Mutating a nanobody against a Xenorhabdus peptidase C39 domain

The target was a peptidase C39 domain-containing protein from Xenorhabdus, possibly represented here by a single domain. Its site brought part of a helix together with several strands and their connecting loops. The binder was a nanobody of 120 residues. All structures and binding outcomes were computed, and none was measured in an experiment.

Target sequence: MSDNLLAGLVLIAGYHGVNLDSQMIKQRFCDENGNVGVTQCLLAAKKNALYARVVKKKIERLKYIQLPALILNKDKSFFILLRAEEDKFLIYDIENKNTKVIDKEKFCNIYTEELLMVSSPKSQGASML

Starting binder sequence: EVQLVESGGGLVQAGGSLRLSCAASGFISPGDDFYWYRQAPGKEREWVAAIDPFFNTKYADSVKGRFTISRDNSKNTVYLQMNSLKPEDTAVYYCNVKDYRNLYSTTEYWGQGTQVTVSS

In silico complex, binder last:
């Protein structure tokens, strides 16, 4: 369920200038089986000055939210959503480490309408240049 | 339109180091991928290194362990640190970006290149 969830959180944290130590997170925030799920990721983010929360958003609302974010796929994996337009979506495949543009039909086939939004107090309110 | 300008090339002895820079003028999207390519005299242009929006890096086998790509988004600049240089690294080095700002028509931009010459 969450093999690429922690990896995705680390990547988005790095985007915000926050260096998360995935080994330390696995040690300090894992469950009894050594897994790091959504709950553990929320705790790890808070400990590292990141705000993270799970939300439900319909596809039509994704162009209005703060990105990047982790979208939950129907196969229980995660992609990072980088940009959303009316009919095109820029996603980052965490496992394969590649960026791709997919159309709305393909996006509808993979997206569950659940996502983990991640922000940083340091990057919020950046000036518009 | 993005314009890319490479710098930092020159003549260096084998075993030496150089740091190439690629300064981008214009807006750089967080989703853009940056690449370094090189072209030696009489050879086809070949890929050298890549860095993605999340700082993941990939390298051609011929440069692994010797070259390091990095990016500084605050300066719109990509770097290639080249260590343990060999005469075989002699080439014109090119910076390339895949631009995802228009999701309906993605674009690539290329720099003019900077010459690297490694003498024995």
């Amino acid at each position: 369920m969450s093999d690429n969830l922690l990896a995705g959180l680390v990547l988005i944290a790095g985007y915000h200038g926050v260096n998360l130590d995935s080994q330390m997170i696995k040690q300090r925030f894992c469950d009894e089986n050594g897994n790091v799920g959504v709950t553990q990721c929320l705790l790890a983010a808070k400990k590292n000055a990141l705000y993270a929360r799970v939300v439900k958003k319909k596809i039509e609302r994704l162009k209005y939210i703060q990105l990047p974010a982790l979208i939950l796929n129907k196969d229980k994996s995660f992609f990072i959503l980088l940009r959303a337009e009316e009919d095109k979506f820029l996603i980052y495949d965490i496992e394969n480490k590649n960026t791709k543009v997919i159309d709305k039909e393909k996006f509808c086939n993979i997206y569950t309408e659940e996502l983990l939004m991640v922000s940083s107090p340091k990057s919020q309110g950046a000036s518009m240049l | 339109e993005v314009q890319l300008v490479e710098s930092g090339g020159g003549l260096v002895q084998a075993g030496g180091s150089l740091r190439l820079s690629c300064a981008a003028s214009g807006f750089i999207s967080p989703g853009d991928d940056f690449y370094w390519y090189r072209q030696a005299p009489g050879k086809e242009r070949e890929w050298v290194a890549a860095i993605d929006p999340f700082f993941n890096t990939k390298y051609a086998d011929s440069v692994k362990g010797r070259f390091t790509i990095s990016r500084d988004n605050s300066k719109n600049t990509v770097y290639l640190q080249m260590n343990s240089l060999k005469p075989e690294d002699t080439a014109v080095y090119y910076c390339n970006v895949k631009d995802y700002r228009n999701l309906y028509s993605t674009t690539e931009y290329w720099g003019q290149g900077t010459q690297v010459t490694v003498s024995s």

Numbering ran sequentially along each chain, without an antibody scheme. On the target, the helix contributed Leu11, Ile12 and Tyr15, beside strand residues Ile80, Leu82 and Tyr92. The strands also presented Arg83, Lys88, Leu90, Lys97, Thr99 and Val101, bordered by an acidic loop from Glu85 to Asp87. Each variant was built from, and compared with, the best design so far, called the reference.

In this binder, p.Asn56Ser/p.Leu103Ile reduced predicted binding. In CDR2, Asn56 had hydrogen-bonded to target Tyr92 and rested against Lys97, whereas the shorter serine scarcely reached either. In CDR3, isoleucine kept most of the contacts of Leu103 but lost target Arg83. Binder Tyr104 gained a hydrogen bond to target Asp87, evidently too little compensation, and the starting design remained the reference.

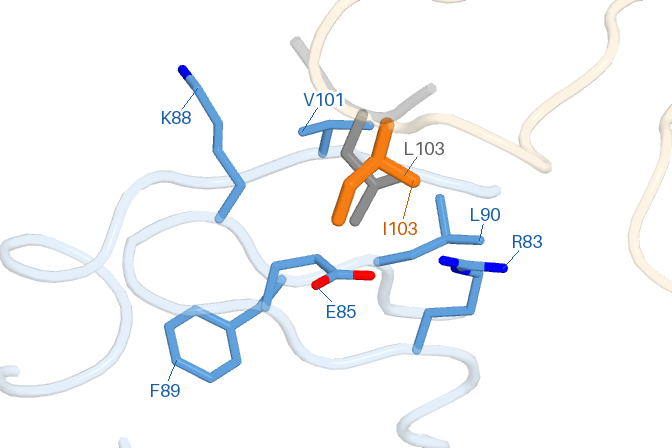
The p.Leu103Ile mutation near target Arg83, Lys88 and Leu90, with the old side chain gray, the new one orange and target residues blue. Each close-up shows one of several predicted models, with close polar atoms joined by dashes; only those that persist from model to model count as bonds in the text.

The variant p.Gly31Thr/p.Tyr100Ile was predicted to be a far poorer binder than the reference. Gly31 in CDR1 had only grazed the target, but Tyr100 in CDR3 had covered target Leu90, Thr99 and Val101 while its backbone hydrogen-bonded to Arg83. The variant could not be placed reliably. Losing the broad aromatic ring was a plausible cause, although the threonine could also have contributed.

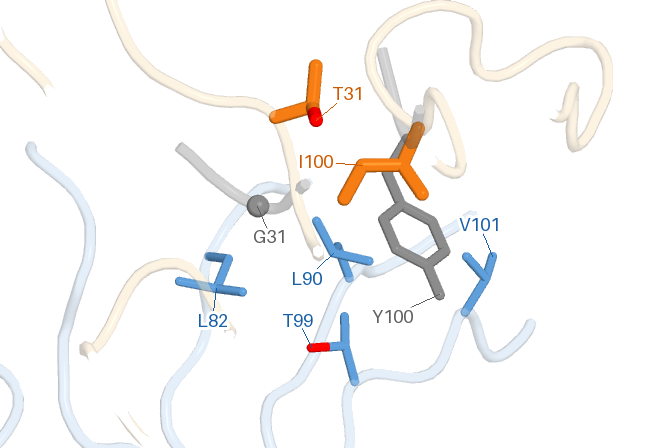
The p.Gly31Thr/p.Tyr100Ile variant laid onto the reference pose, near target Leu82, Leu90, Thr99 and Val101.

Next, p.Gly31Leu was evaluated, and the resulting binder was predicted to hold the target more tightly. Glycine, having no side chain, had made only glancing contact with target Leu82, Leu90 and Thr99. Leucine reached Leu82 and Arg83, probably burying nonpolar surface that had been left uncovered. The gain belonged to this single mutation, and the variant became the reference.

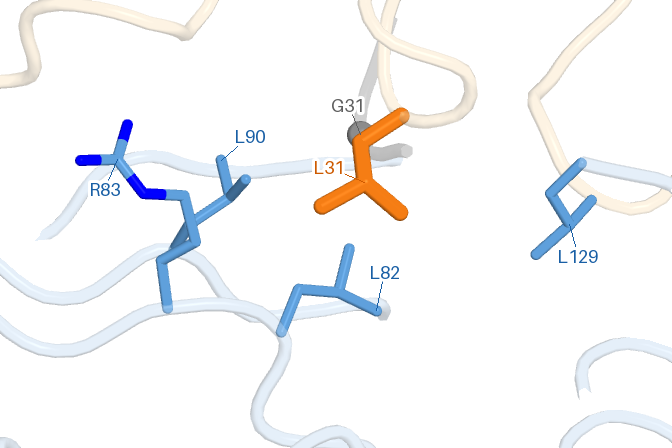
The p.Gly31Leu mutation beside target Leu82, Arg83 and Leu90.

With p.Pro53Val/p.Asn56Tyr, the predicted hold on the target tightened. Pro53 in CDR2 had merely brushed target Thr99, whereas valine lay against Tyr15. Tyr56 gave up the hydrogen bond to target Tyr92 but stayed against Lys97, whose long hydrocarbon stem suits a ring. Binder Leu31 gained contact with target Leu90, and binder Phe54 with Tyr15, while binder Lys58 lost a hydrogen bond to the target Asn96 backbone. Better nonpolar packing apparently outweighed the lost bonds, and both mutations were carried forward.

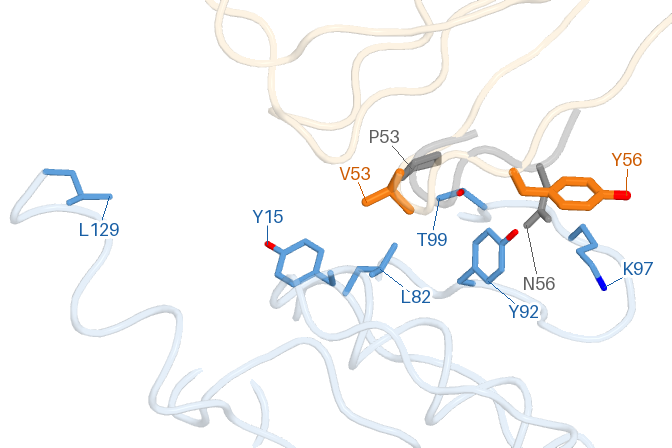
The p.Pro53Val/p.Asn56Tyr mutations among target Tyr15, Tyr92, Lys97 and Thr99.

Introducing p.Leu31Met/p.Tyr100Leu weakened predicted binding. Leu31 had touched target Leu82, Arg83 and Leu90, but methionine retained only Leu82. Leu100 kept target Leu90 while losing Thr99, Val101 and the backbone hydrogen bond to Arg83. Both replacements were hydrophobic, which suggested that shape mattered as well as nonpolar character. The pair was discarded.

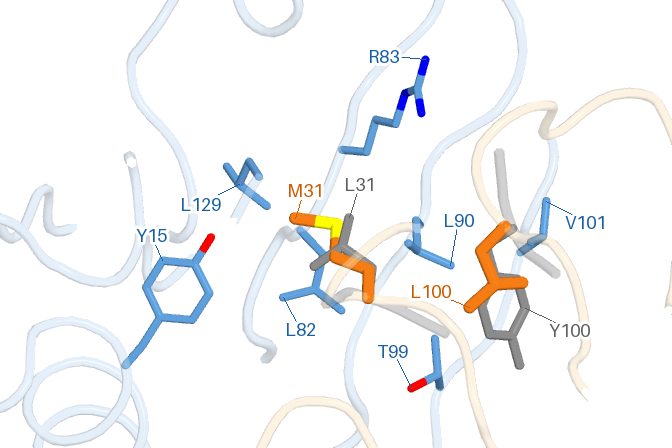
The p.Leu31Met/p.Tyr100Leu mutations near target Leu82, Arg83, Leu90 and Val101.

The mutation p.Leu103Tyr gave what was predicted to be a much poorer binder. Leu103 had nestled among target Arg83, Glu85, Lys88, Phe89, Leu90 and Val101. With tyrosine as the only change, no dependable binding arrangement emerged. The longer, rigid side chain probably did not fit the space that leucine occupied.

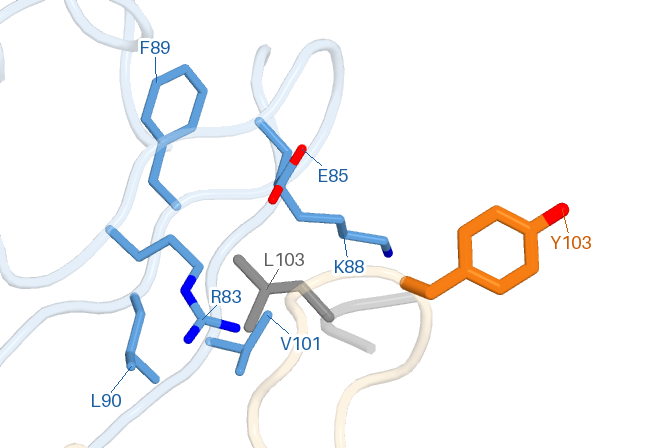
The p.Leu103Tyr mutation with target Arg83, Glu85, Lys88 and Leu90.

When p.Pro30Arg/p.Arg101Tyr was evaluated, the binder was predicted to be about as tight as the reference. Pro30 in CDR1 had no consistent contact in the reference, whereas arginine lay along target Tyr15 and hydrogen-bonded to its backbone. Tyr101 preserved the backbone bond that Arg101 had made to target Arg83. However, binder Tyr100 lost its own bond to Arg83, and binder Tyr104 lost packing against target Asp87. Gains and losses may have cancelled, and the reference stayed unchanged.

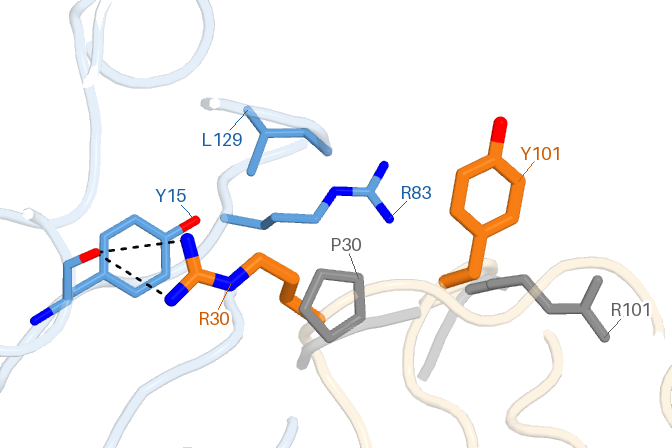
The p.Pro30Arg/p.Arg101Tyr mutations near target Tyr15 and Arg83.

With p.Asp33Asn/p.Phe54Trp, the modelled hold on the target loosened. Residue 33 in CDR1 only skimmed target Thr99 in either form. Phe54 had sat among target Leu11, Tyr15, Ile80, Leu82 and Tyr92, and tryptophan kept all but Tyr15. Despite new contacts from binder Pro30 to target Leu129 and binder Tyr56 to target Leu11, the variant was not retained. The larger ring may have fitted less well, although removing the aspartate charge could also have mattered.

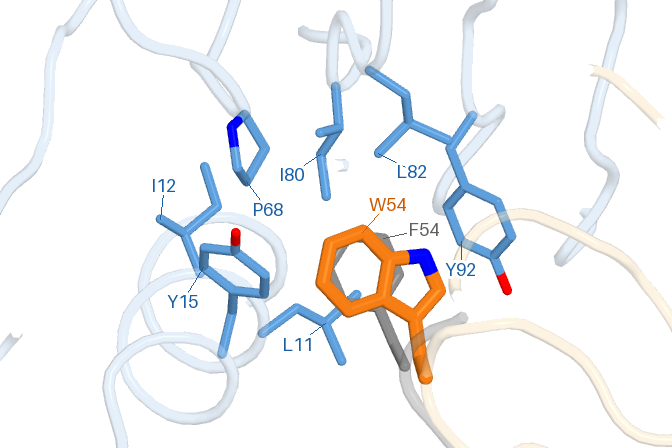
The p.Phe54Trp mutation among target Leu11, Tyr15, Ile80, Leu82 and Tyr92.

In this binder, p.Leu31Gln/p.Arg101Trp lowered predicted binding. Polar Gln31 kept target Leu82 and Leu90 but lost Arg83. Trp101 spread across target residues including Arg83, Glu85, Lys88 and Leu90, and its backbone bonded to Lys88 instead of Arg83. The binder shifted, and its Tyr100 lost target Leu90, Val101 and the bond to Arg83. The extensive new contact thus seemed to come at the expense of established ones.

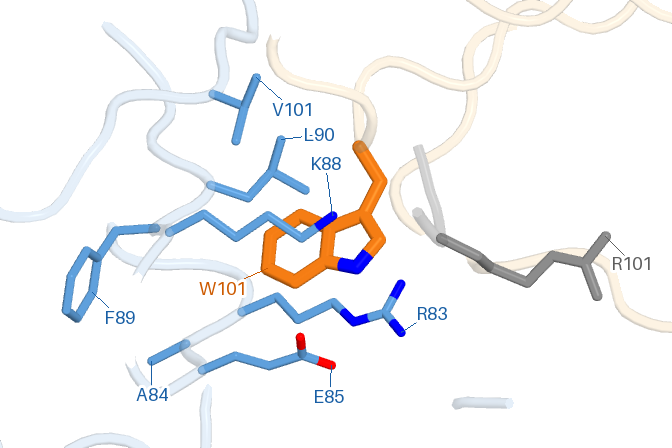
The p.Arg101Trp mutation near target Arg83, Glu85, Lys88 and Leu90, with the old binder laid onto the new pose.

The variant p.Phe54Tyr/p.Asn102Leu was expected to bind far more poorly than the reference, and its position on the target was uncertain. Asn102 in CDR3 had made only slight contact with target Arg83, whereas Phe54 had been surrounded by largely nonpolar target side chains. Burying a hydroxyl there without a partner would be costly, but an effect of Leu102 on the loop could not be excluded.

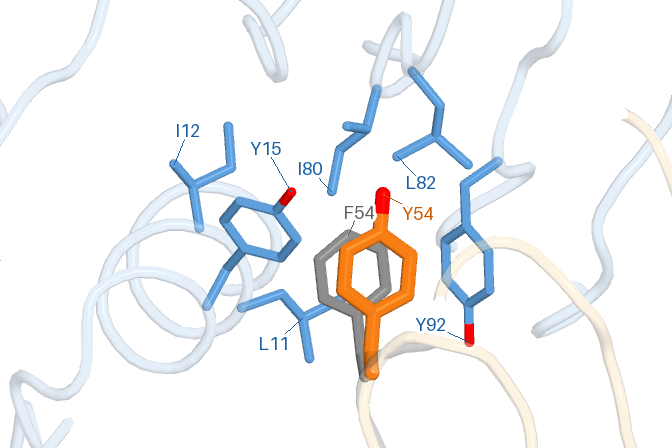
The p.Phe54Tyr mutation near target Leu11, Ile80, Leu82 and Tyr92, with the variant laid onto the reference pose.

Evaluation of p.Lys58Leu yielded a looser predicted binder. In the reference, Lys58 of CDR2 lay against target Lys97 and hydrogen-bonded to its backbone. Leucine, shorter and without a side-chain donor, made no lasting contact. This isolated change suggested that the reach and polar tip of lysine were useful, and Lys58 was kept.

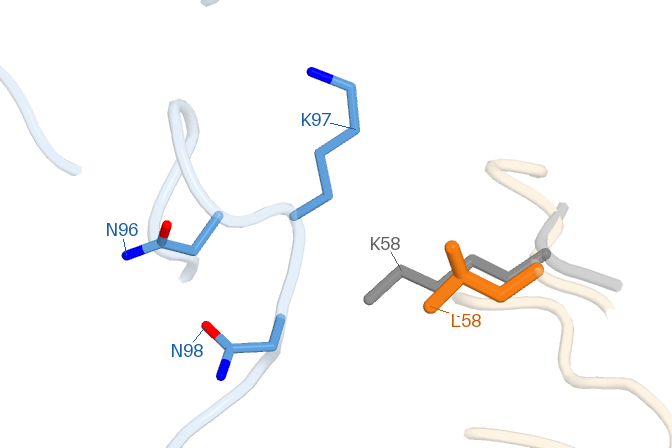
The p.Lys58Leu mutation beside target Asn96, Lys97 and Asn98.

With p.Ser29Thr/p.Asp99Asn, the computed hold on the target grew stronger. Neither residue 29 in CDR1 nor residue 99 in CDR3 touched the target consistently, before or after. Binder Val53 gained contact with target Tyr92, but the contacts did not otherwise explain the improvement. This variant became the reference.

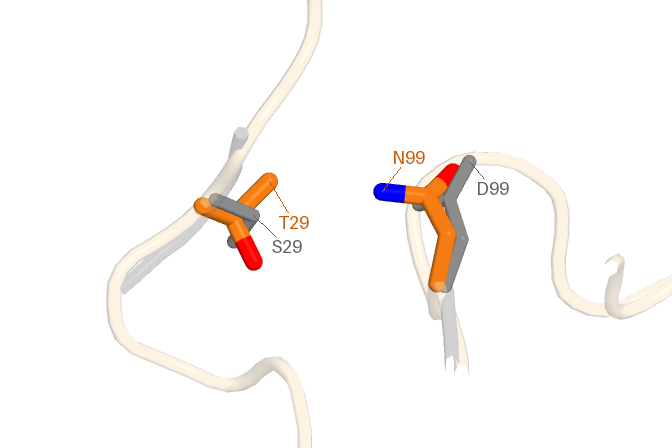
The p.Ser29Thr/p.Asp99Asn mutations, with no target residue close enough to be drawn.

The mutation p.Tyr56Arg left predicted binding essentially unaltered. Tyrosine had rested on target Lys97, and arginine added contact with Leu11 and hydrogen bonds to Tyr92 and the Ile94 backbone. It also brought a positive charge close to Lys97, and binder Val53 lost contact with target Tyr92. Repulsion may have offset the new bonds, and Tyr56 remained.

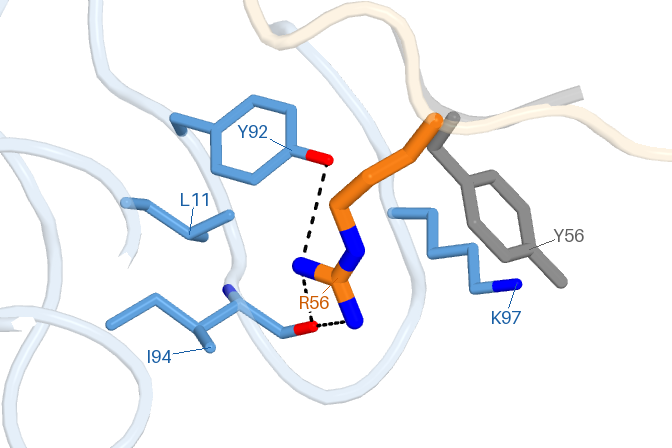
The p.Tyr56Arg mutation among target Leu11, Tyr92, Ile94 and Lys97.

The pair p.Tyr100Glu/p.Arg101Tyr was predicted to make a much poorer binder. Glu100 hardly reached target Leu90 and Thr99 and lost both Val101 and the backbone bond to Arg83. Tyr101 kept its own bond and leaned on Arg83, but the binder moved and its Leu31 lost target Arg83 and Leu90. Because Tyr101 had appeared earlier without a net penalty, the likelier cause was a carboxylate replacing a ring on this largely nonpolar surface.

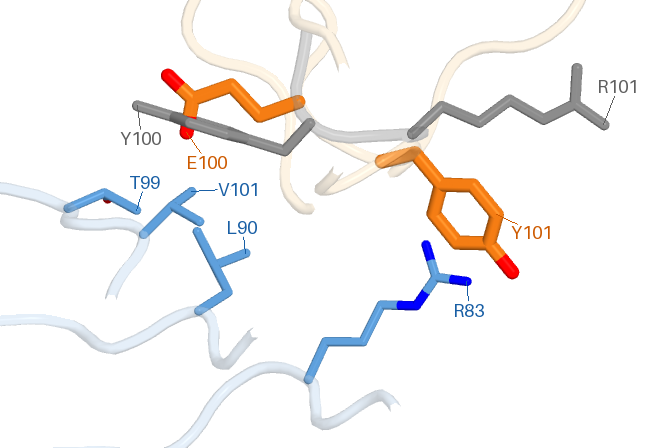
The p.Tyr100Glu/p.Arg101Tyr mutations near target Arg83, Leu90, Thr99 and Val101.

When p.Asp33Glu/p.Tyr100Phe was evaluated, the binder was predicted to be about as tight as the reference. The longer Glu33 formed a hydrogen bond to target Thr99, which aspartate had only skimmed. Phe100 reproduced the contacts of tyrosine with target Leu90, Thr99 and Val101, along with the backbone bond to Arg83. This suggested that the ring mattered more than the hydroxyl. Neither mutation was adopted.

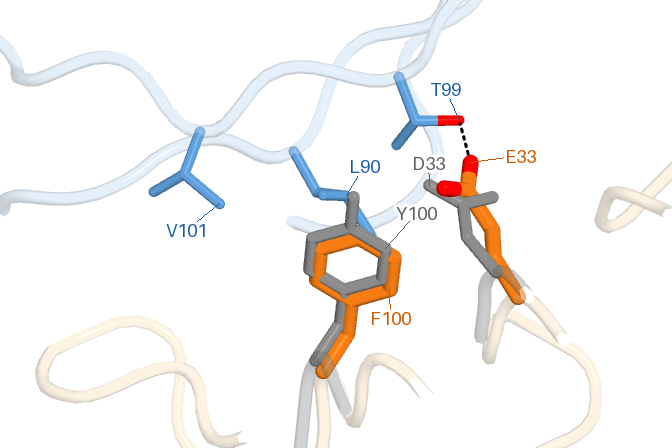
The p.Asp33Glu/p.Tyr100Phe mutations beside target Leu90, Thr99 and Val101.

With p.Pro30Arg/p.Thr106Val, the predicted hold on the target tightened. Arg30 again supplied the contact that proline lacked, lying along target Tyr15 and bonding to its backbone. Residue 106 in CDR3 stayed at the fringe of target Val101, with which binder Leu103 lost contact. This time binder Tyr100 kept its bond to target Arg83. Arginine offered the more visible explanation, but it was never tested alone, and both mutations entered the reference.

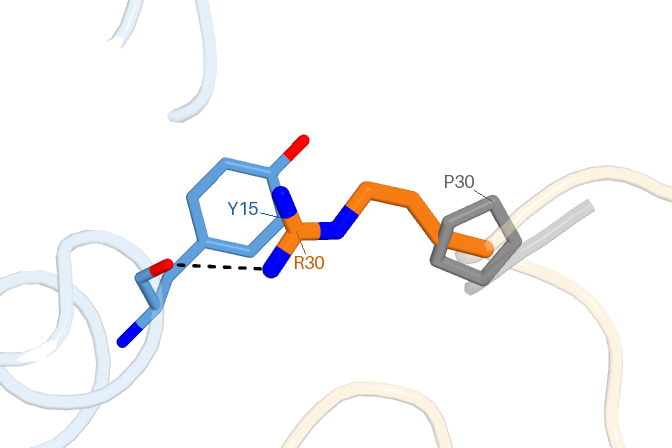
The p.Pro30Arg mutation beside target Tyr15.

In this binder, p.Tyr100Ser/p.Tyr104Trp sharply reduced predicted binding. Ser100 preserved the backbone bond to target Arg83 but no longer covered Leu90, Thr99 or Val101. In CDR3, Trp104 still touched target Asp87 and Lys88 but lacked tyrosine's contact with Glu85 and its hydrogen bond to the Asp87 backbone. Either loss could have contributed, and keeping the Arg83 bond was evidently not enough.

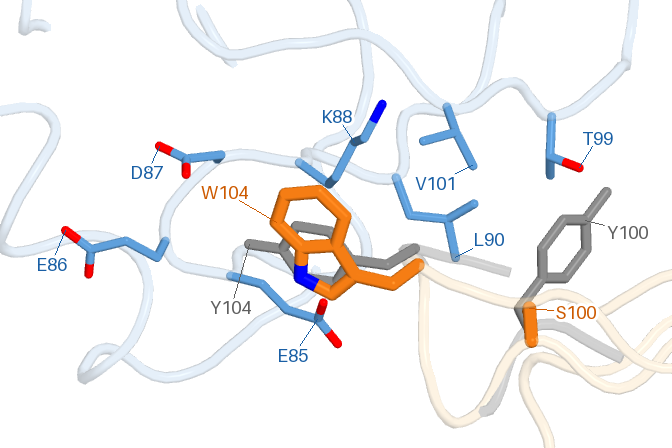
The p.Tyr100Ser/p.Tyr104Trp mutations near target Glu85, Asp87, Lys88, Leu90 and Val101.

The variant p.Asn102His/p.Leu103Ile was predicted to be on par with the reference and was not adopted. His102 lost the marginal contact of asparagine with target Arg83. Ile103 exchanged target Arg83 for Phe89 while keeping Glu85, Lys88 and Leu90. Isoleucine therefore seemed tolerable, hinting that Ser56 had caused the earlier decline with Ile103, although the backgrounds differed.

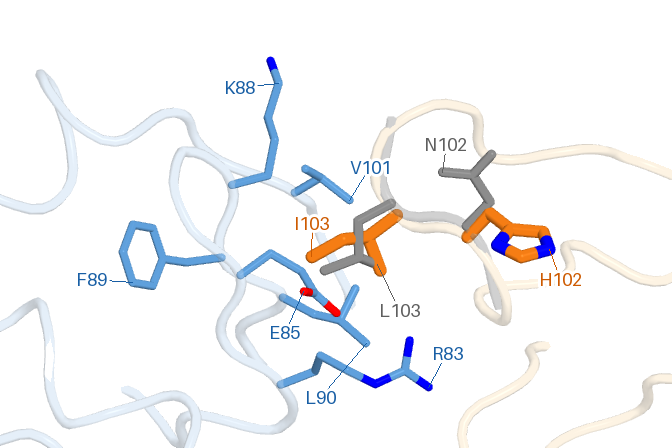
The p.Asn102His/p.Leu103Ile mutations near target Arg83, Glu85, Lys88, Phe89 and Leu90.

The best design overall carried p.Ser29Thr/p.Pro30Arg/p.Gly31Leu/p.Pro53Val/p.Asn56Tyr/p.Asp99Asn/p.Thr106Val. It was predicted to bind far better than the starting nanobody, and its interface was modelled with confidence.

Final binder sequence: EVQLVESGGGLVQAGGSLRLSCAASGFITRLDDFYWYRQAPGKEREWVAAIDVFFYTKYADSVKGRFTISRDNSKNTVYLQMNSLKPEDTAVYYCNVKNYRNLYSVTEYWGQGTQVTVSS

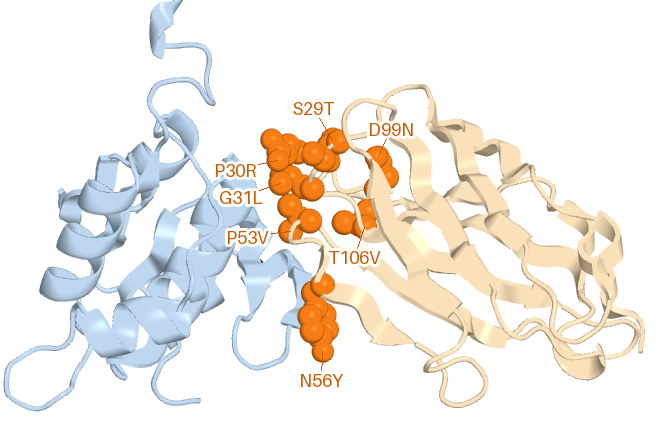
The final complex, with the target pale blue, the binder pale orange and the side chains that differ from the start shown as orange spheres.

The predictions favored a binder that covered the target's nonpolar surface with well-fitted side chains. Binder Phe54 occupied the patch around target Leu11, Tyr15, Ile80, Leu82 and Tyr92, supported by Val53, while binder Leu31 covered target Leu82 and Leu90. Over target Leu90, Thr99 and Val101, they favored tyrosine or phenylalanine at binder position 100. Beside target Lys88, they favored leucine or isoleucine at position 103, and beside Lys97, a large side chain such as tyrosine or arginine at 56.

The favored polar contacts often addressed the target's backbone: binder Arg30 bonded to Tyr15, Lys58 to Lys97 and Tyr104 to Asp87. Binder Asp52, never varied, bonded to target Tyr92, and the backbone of binder residues 100 and 101 engaged target Arg83.

The clearest changes to avoid, each predicted to weaken binding alone, were tyrosine at binder position 103 and leucine at 58. On the less direct evidence of paired mutations, the predictions also disfavored nonaromatic residues at 100, larger or more polar rings at 54, methionine or glutamine at 31, serine at 56, and tryptophan at 101 or 104.